Antibody Fv design against the Mu phage regulator Ner

A loop phenylalanine, directly after a helical arginine, is the most distinctive residue of this largely basic and polar site. The target is Ner, a Mu phage transcriptional regulator from Gammaproteobacteria. All structures here are models, and every reported effect on binding comes from computation, not experiment.

Target sequence: MERFDRDWHKADIKAALEKAGTNYEKLAEEHGIAGSTLRNALRFKYPKCERIIAQKIGVEPEVIWPSRYSQKCA

Starting Fv: VH: QVQLQQSGAELMKPGASVKISCKATGYGLDDLILAWVKQRPGHGLEWIGEIAPQYGLLNYNEKFKGKATFTADTSSNTAYMQLSSLTSEDSAVYYCARIDSRLLVIMYWGQGTTLTVSS VL: DIQMTQTTSSLSASLGDRVTISCRASQDLDTDLNWYQQKPDGTVKLLIYYGSNLHSGVPSRFSGSGSGTDYSLTISNLEQEDIATYFCQQEHAQTVTFGGGTKLEIK

The two are predicted to dock like this:
């Protein structure tokens, strides 16, 4: 585990979506998918849903999930 | 209520492969998430990984990559775990368990499948 | 991986007693800690999720507490049906890990 490579806690992701004026259900509806589909990004590597969440929050996916995007040469 | 029915006990020889099944019934099967857990006496519980069959999503514990392979038949709501190249260290009780899709907690457990590997 | 330690591997108590089972993590879990009961027949049930939330259908004599790296499961007014092994489990990290278990017996 690297010092600055900590995935966001799921509560912090939810709070960031709320600060952006949305939630999982609203964001999923905007993209034509189910809220449970977006929540799968919380347990699985799921690049499509990770991108949807990160874009709404205003960061790159690797900011939220550094463990999923880390390469050995980083 | 959610129920998980696992396949029966298996007696296998070293070097063989085995496939354990876990059939889910109840509500919410469209967003089914199943975990697999190994229990050996003296080694406690080990999480092997998890599968979301409707989405084709897999997550393996690094320790079990190459040992365990998850598949599923979404039409029958049945998940499978194949264990390859069996050794005596694979002798254990194996559980499947349903992860609640809202809370993301391992919540409902199958009855367990005992695997015995002996020469 | 996050190491989960239950230093007490077995515990004896009398009916009606209050029992506390401890669990320590190698790093802060931010309450991503659950408790499970495994009966002697192998049946496993969720008791407590996210540190202190009682799962539906679990008797109120069970409670969870703690934060950070230190968590406890408390059983008040111990009953015969509480004979089981109790496991803590973290899901803070992507790789799930369990404590070694605490076997509870009636003396």
């Amino acid at each position: 585990m690297e010092r600055f490579d900590r995935d966001w806690h799921k509560a912090d992701i939810k709070a960031a979506l709320e600060k952006a004026g949305t939630n999982y259900e609203k964001l999923a509806e905007e993209h034509g998918i189910a809220g449970s589909t977006l929540r799968n990004a919380l347990r699985f590597k799921y690049p499509k849903c990770e991108r949807i969440i990160a874009q709404k929050i205003g960061v790159e996916p690797e900011v939220i999930w550094p463990s999923r995007y880390s390469q050995k040469c980083a | 209520q959610v129920q998980l029915q696992q396949s029966g006990a298996e007696l296998m020889k070293p070097g063989a492969s085995v496939k354990i099944s876990c059939k889910a019934t109840g509500y919410g099967l469209d967003d089914l998430i199943l975990a697999w857990v190994k229990q050996r006496p003296g080694h406690g519980l080990e999480w092997i990984g998890e599968i979301a069959p409707q989405y084709g999503l897999l997550n393996y514990n690094e320790k079990f990559k190459g040992k365990a392979t998850f598949t599923a038949d979404t039409s029958s709501n049945t998940a499978y775990m194949q264990l390859s190249s069996l050794t005596s260290e694979d002798s254990a009780v194996y559980y499947c368990a349903r992860i609640d899709s809202r809370l993301l907690v391992i919540m409902y457990w199958g009855q367990g499948t005992t695997l015995t590997v002996s020469s | 991986d996050i190491q989960m330690t239950q230093t007490t591997s077995s515990l004896s108590a009398s009916l009606g007693d209050r029992v506390t089972i401890s669990c320590r993590a190698s790093q802060d879990l931010d309450t991503d800690l659950n408790w499970y009961q495994q009966k002697p027949d192998g049946t496993v049930k969720l008791l407590i999720y996210y540190g202190s939330n009682l799962h539906s259908g679990v008797p109120s004599r069970f409670s969870g507490s703690g934060s950070g790296t230190d968590y406890s499961l408390t059983i008040s007014n111990l009953e015969q049906e509480d004979i089981a092994t109790y496991f803590c489990q973290q899901e803070h990290a992507q790789t799930v890990t369990f404590g070694g278990g605490t076997k509870l017996e009636i003396k």

Binder residues carry H: (heavy) or L: (light) and are numbered sequentially along each chain; unprefixed residues belong to the target. Each step modifies the reference, the best design so far. The first reference is the starting Fv, which the model cannot place reliably on Ner.

Step 1. With H:p.Ala52Trp in CDR-H2 and H:p.Ile99Glu in CDR-H3, predicted affinity for the target falls. One replacement adds a bulky ring and the other a negative charge. Neither design docks convincingly, so contacts cannot explain the decline, and both replacements are dropped.

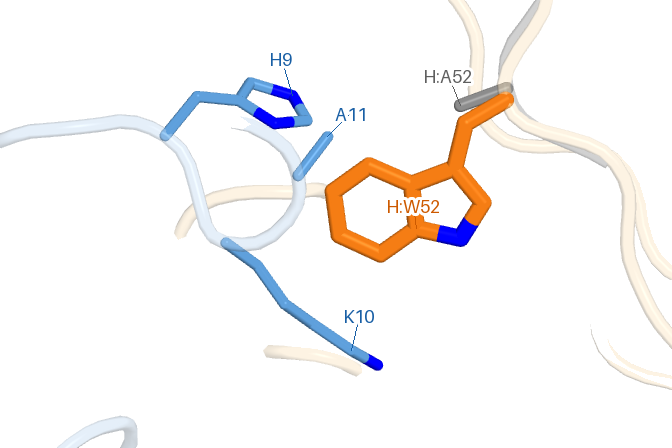
H:p.Ala52Trp with His9, Lys10 and Ala11, the old binder overlaid on the new pose; the old side chain is gray, the new one orange and target residues blue. Each close-up shows one of several predicted models, with close polar atoms joined by dashes; the description keeps to bonds found in a majority of the models.

Step 2. The variant with H:p.Leu57Arg in CDR-H2 and H:p.Ser101Asp in CDR-H3 is set against the reference, and its predicted binding is inferior. Placement remains uncertain. Another arginine might be unwelcome near a basic site, but the two effects cannot be separated, and the pair is discarded.

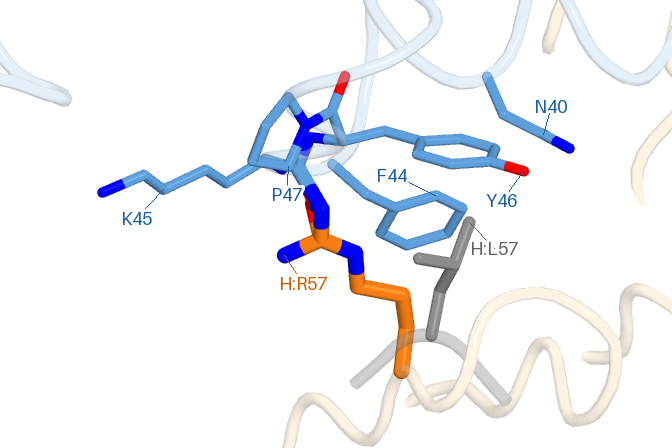
H:p.Leu57Arg with Asn40, Phe44, Lys45, Tyr46 and Pro47.

Step 3. Under H:p.Ile33Gln in CDR-H1 and H:p.Glu50Arg in CDR-H2, interaction with the target is expected to be disfavoured. The pair makes a hydrophobic position polar and reverses a negative charge. With no dependable pose, the cause stays open, and the starting Fv remains the reference.

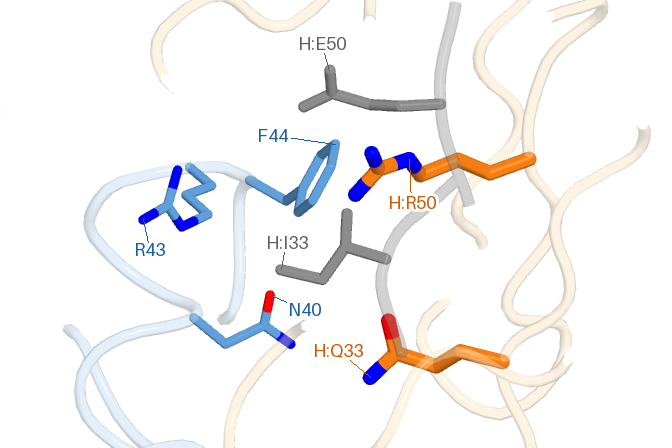
H:p.Ile33Gln and H:p.Glu50Arg with Asn40, Arg43 and Phe44.

Step 4. Carrying H:p.Ile99Val and, in CDR-L3, L:p.Gln94Ser, the Fv is predicted to bind about as well as the reference. Both side chains shrink while keeping their general character. The binder still has no settled position, and neither replacement is kept.

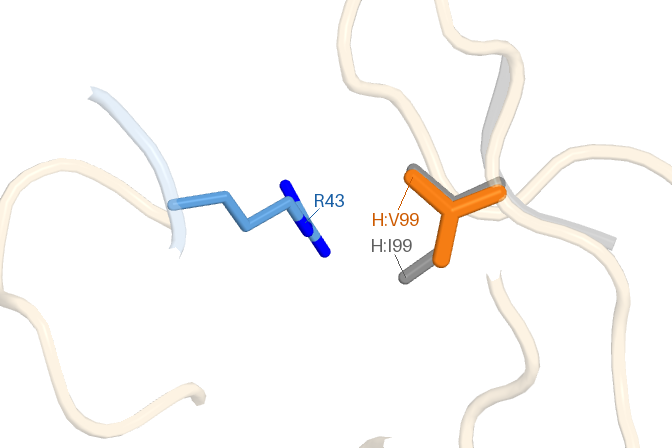
H:p.Ile99Val with Arg43.

Step 5. With H:p.Ile99Val and, in CDR-L1, L:p.Asp30Ile, predicted affinity rises. A credible pose appears, in which H:Val99 rests against Arg43 and L:Ile30 against His9. Both offer nonpolar surface, which plausibly suits the arginine's aliphatic stem and the histidine's ring. The same valine brought no gain in step 4, hinting at a role for L:Ile30, but neither is tested alone. This variant becomes the reference.

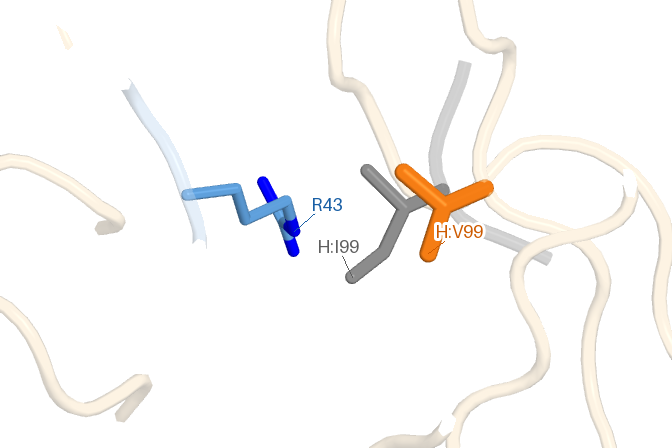
H:p.Ile99Val with Arg43.

Step 6. Set against the reference, the variant with H:p.Ser101Thr and, in CDR-L3, L:p.His92Thr is essentially indistinguishable in modelled binding. Threonine at H:101 only grazes Ser36 and Arg39, as serine does, while L:92 loses a faint contact with His9. These marginal contacts seem to matter little, and the reference stands.

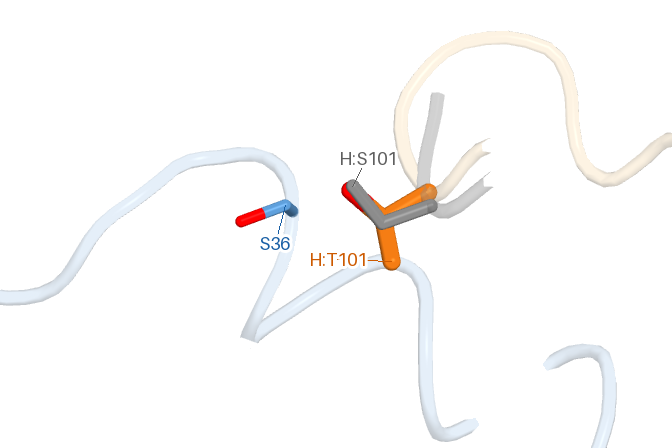
H:p.Ser101Thr with Ser36.

Step 7. Under H:p.Glu50Asp and, in CDR-H3, H:p.Leu104Glu, binding is predicted to be disfavoured. In the reference, H:Glu50 forms a salt bridge with Arg43 and lies against it and Phe44. H:Leu104 packs against Leu42, and its backbone hydrogen-bonds to Arg43. The variant no longer docks reliably. Aspartate may be too short for the bridge, or a charge beside Leu42 may be costly. Both are dropped.

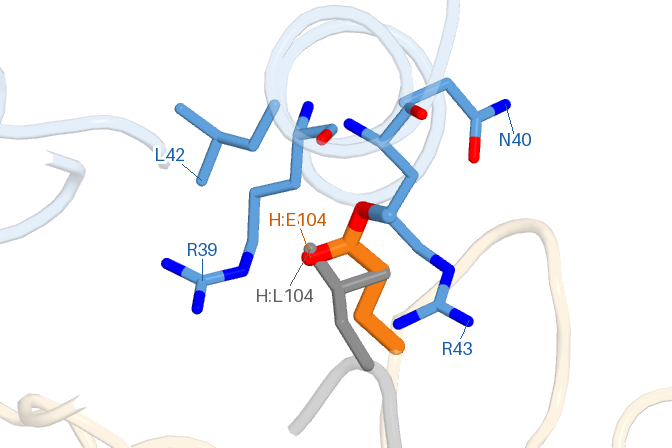
H:p.Leu104Glu with Arg39, Asn40, Leu42 and Arg43.

Step 8. Carrying H:p.Tyr55Gln in CDR-H2, the Fv is predicted to be a much stronger binder than the reference. The tyrosine leans on Thr37 and hydrogen-bonds to it; the glutamine bonds to Asn40 instead. H:Asn59 also gains a hydrogen bond to the Arg43 backbone. The slimmer, flexible amide probably pairs well with Asn40 and lets the loop settle. This single replacement gives the new reference.

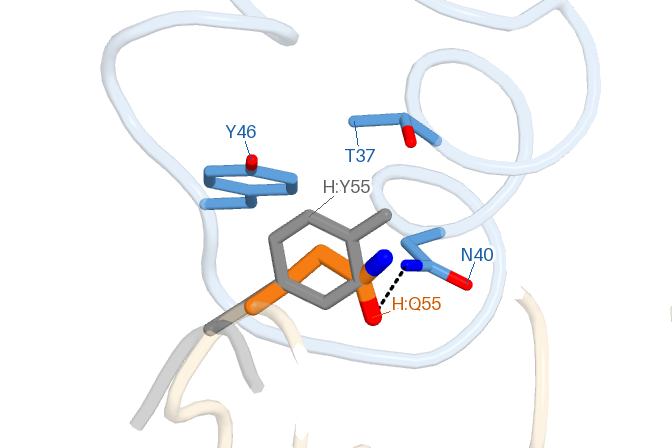
H:p.Tyr55Gln with Thr37, Asn40 and Tyr46.

Step 9. With H:p.Leu104Gln and L:p.His92Tyr, computed affinity falls. H:Gln104 keeps the leucine's contacts with Leu42 and Arg43 and also reaches Lys10. At L:92, light contact shifts from His9 to Arg6 and Asp7. Elsewhere, H:Arg102 loses a salt bridge with Glu25, but also escapes the like charge of Arg39. The lost bridge may contribute to the decline. The pair is not kept.

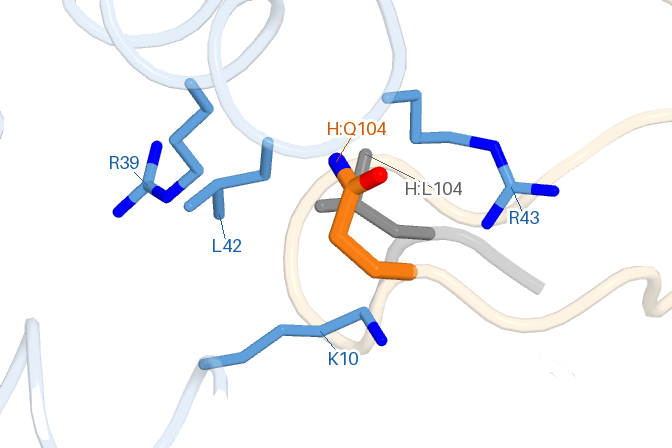
H:p.Leu104Gln with Lys10, Arg39, Leu42 and Arg43.

Step 10. The H:p.Leu58Thr variant, altered in CDR-H2, is much like the reference in predicted binding. Leucine and threonine both just brush Phe44, so size and polarity apparently count for little here. The reference keeps its leucine.

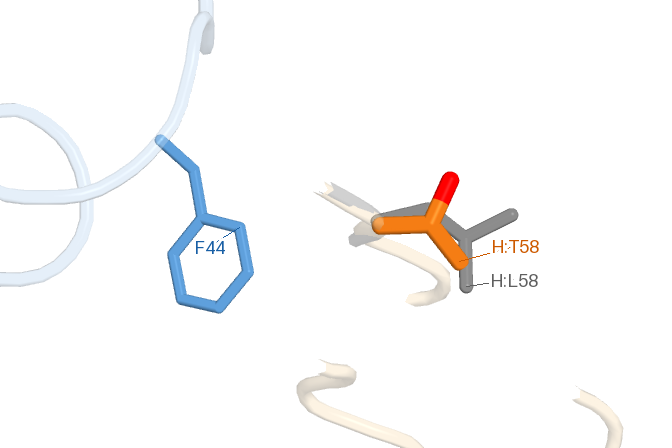
H:p.Leu58Thr with Phe44.

Step 11. Under H:p.Leu104Gln and, in CDR-L3, L:p.Ala93Pro, the modelled interaction is largely unaffected. H:Gln104 retains the leucine's contacts and adds packing against Lys10, a backbone hydrogen bond to it and further bonding to Arg43. L:Tyr50 also bonds to Lys10, while neither residue at L:93 engages the target steadily. The extra bonds bring no net gain, perhaps because they merely replace bonds to water. The reference is unchanged.

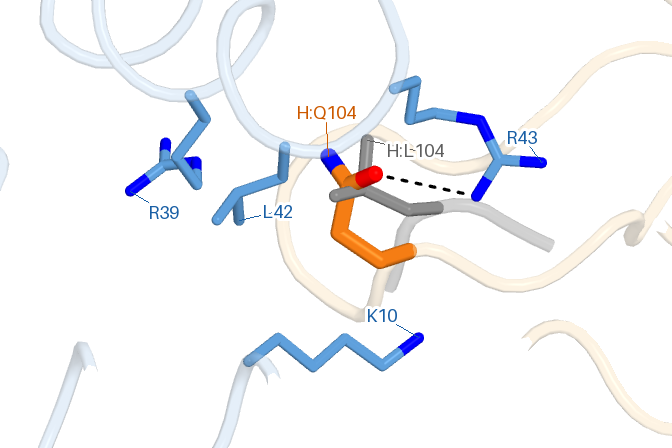
H:p.Leu104Gln with Lys10, Arg39, Leu42 and Arg43.

Step 12. Carrying H:p.Ser101Asp and H:p.Leu104Gln, the Fv is expected to bind more strongly than the reference. Where serine only skims Ser36 and Arg39, H:Asp101 packs against both and forms a salt bridge with Arg39. H:Gln104 again adds Lys10 to the leucine's contacts. The new charge pair is a plausible cause, though it is not isolated. The same aspartate was part of the decline in step 2, with another partner and no settled pose. Both replacements enter the reference.

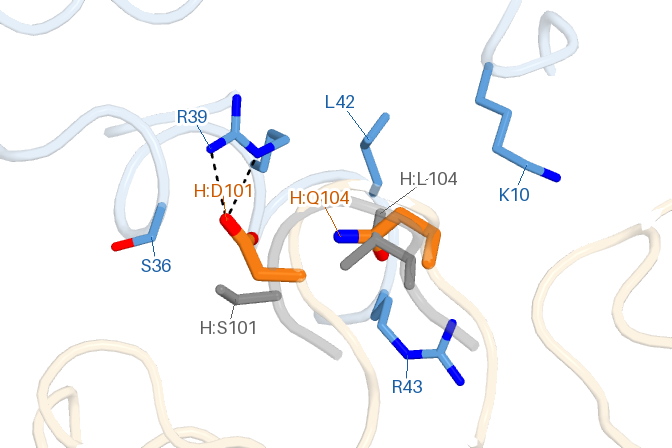
H:p.Ser101Asp and H:p.Leu104Gln with Lys10, Ser36, Arg39, Leu42 and Arg43.

Step 13. With H:p.Asp31Asn in CDR-H1 and L:p.His92Tyr, predicted affinity falls. H:Asn31 keeps the aspartate's packing against Ser36 and adds hydrogen bonds to that residue, including its backbone. L:Tyr92 presses against His9, where the histidine only skirts Asp5 and His9, and L:Ile30 loses its own His9 contact. The larger ring may be displacing a useful residue. The pair is discarded.

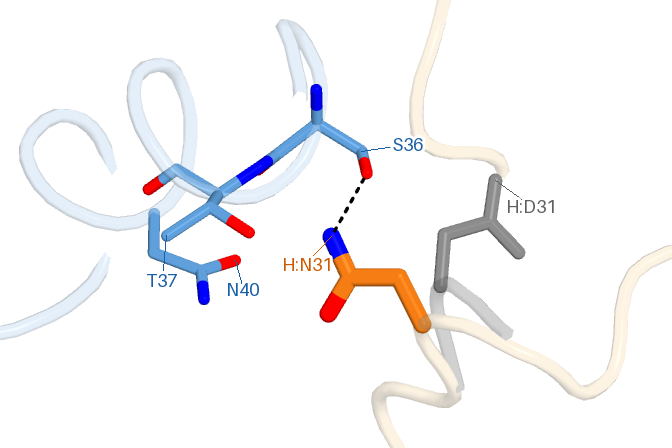
H:p.Asp31Asn with Ser36, Thr37 and Asn40.

Step 14. The variant with H:p.Gln55Phe and L:p.His92Tyr is inferior to the reference in modelled binding. H:Phe55 lies against Thr37 and Asn40 but cannot make the glutamine's hydrogen bond. L:Tyr92 again meets His9 as L:Ile30 loses it, and H:Gln104 gains a hydrogen bond to Arg43. Either replacement could be responsible, although all three variants containing L:Tyr92 have fallen behind. Neither is kept.

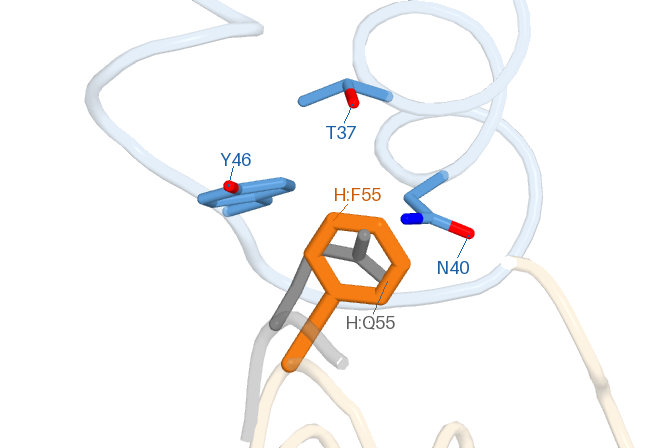
H:p.Gln55Phe with Thr37, Asn40 and Tyr46.

Step 15. Under H:p.Leu58Val and, in CDR-L1, L:p.Asp32Gly, the predicted interaction is about the same. H:58 stays at the edge of Phe44. Glycine gives up the aspartate's salt bridge with Lys10 and its packing and hydrogen bond with His9. Neighbours appear to compensate: L:Thr31 now packs against and bonds to His9, and L:Tyr50 bonds to Lys10. The reference stands.

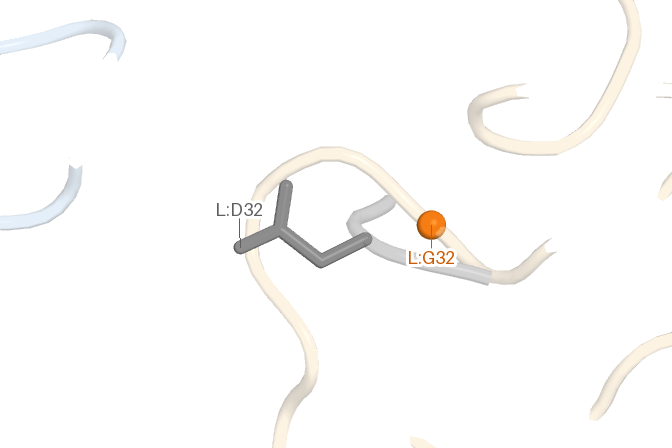
L:p.Asp32Gly, with the old binder overlaid on the new pose and no target residue close enough to draw.

Step 16. Carrying H:p.Asp31Ser, the Fv is expected to bind much as the reference does. Packing against Ser36 dwindles to a light touch, suggesting that neither this contact nor the charge contributes much. The aspartate stays.

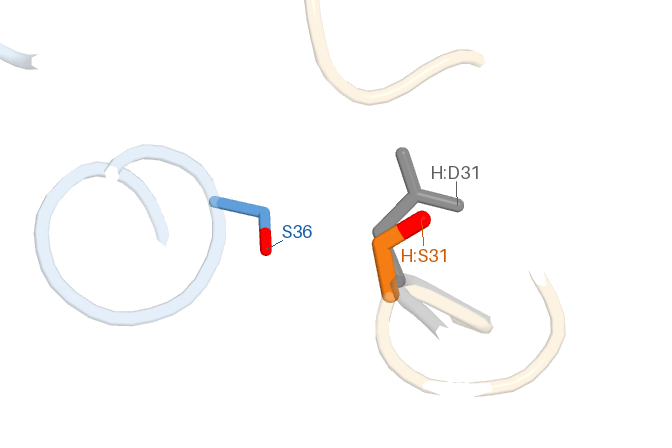
H:p.Asp31Ser with Ser36.

The best design overall is that of step 12, with H:p.Tyr55Gln, H:p.Ile99Val, H:p.Ser101Asp, H:p.Leu104Gln and L:p.Asp30Ile. It has a confidently modelled interface and far better predicted binding than the start.

Final Fv: VH: QVQLQQSGAELMKPGASVKISCKATGYGLDDLILAWVKQRPGHGLEWIGEIAPQQGLLNYNEKFKGKATFTADTSSNTAYMQLSSLTSEDSAVYYCARVDDRLQVIMYWGQGTTLTVSS VL: DIQMTQTTSSLSASLGDRVTISCRASQDLITDLNWYQQKPDGTVKLLIYYGSNLHSGVPSRFSGSGSGTDYSLTISNLEQEDIATYFCQQEHAQTVTFGGGTKLEIK

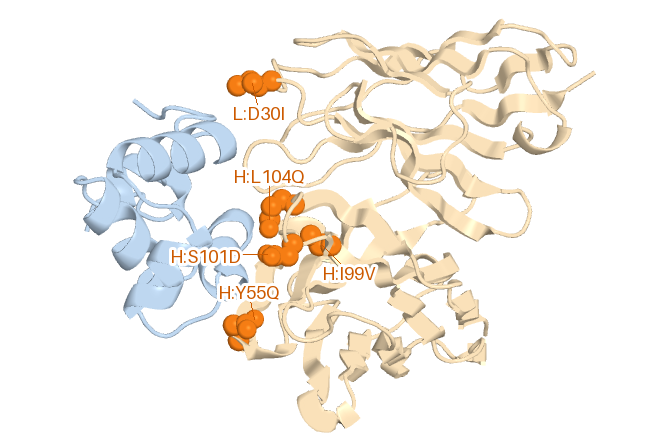
The final complex, with Ner pale blue, the Fv pale orange and side chains that differ from the start as orange spheres.

The predictions favour an interface centred on Arg43 and Phe44. Arg43 forms salt bridges with H:Glu50 and L:Glu91, packs against H:Val99, and makes backbone-mediated hydrogen bonds with H:Asn59 and H:Gln104. Phe44 is covered by nonpolar H:Ile33, H:Ala52 and H:Leu57, together with H:Glu50 and H:Asn59.

Around this core, the clearest preference is for glutamine over tyrosine at H:55, where it bonds to Asn40. The models also favour an acid at H:101 facing Arg39, an uncharged side chain at H:104 and a hydrophobic one at L:30 against His9, though these come from paired replacements. L:Asp32 and L:Tyr50 meet Lys10, and L:Gln94 bonds to Arg68. H:31, H:58 and, with help from its neighbours, L:32 appear tolerant.

The predictions argue against aromatic rings at H:55, tyrosine at L:92, and shortening or reversing the acid at H:50, although only H:Tyr55 is compared in isolation. Extra hydrogen bonds alone are no guarantee of better predicted binding.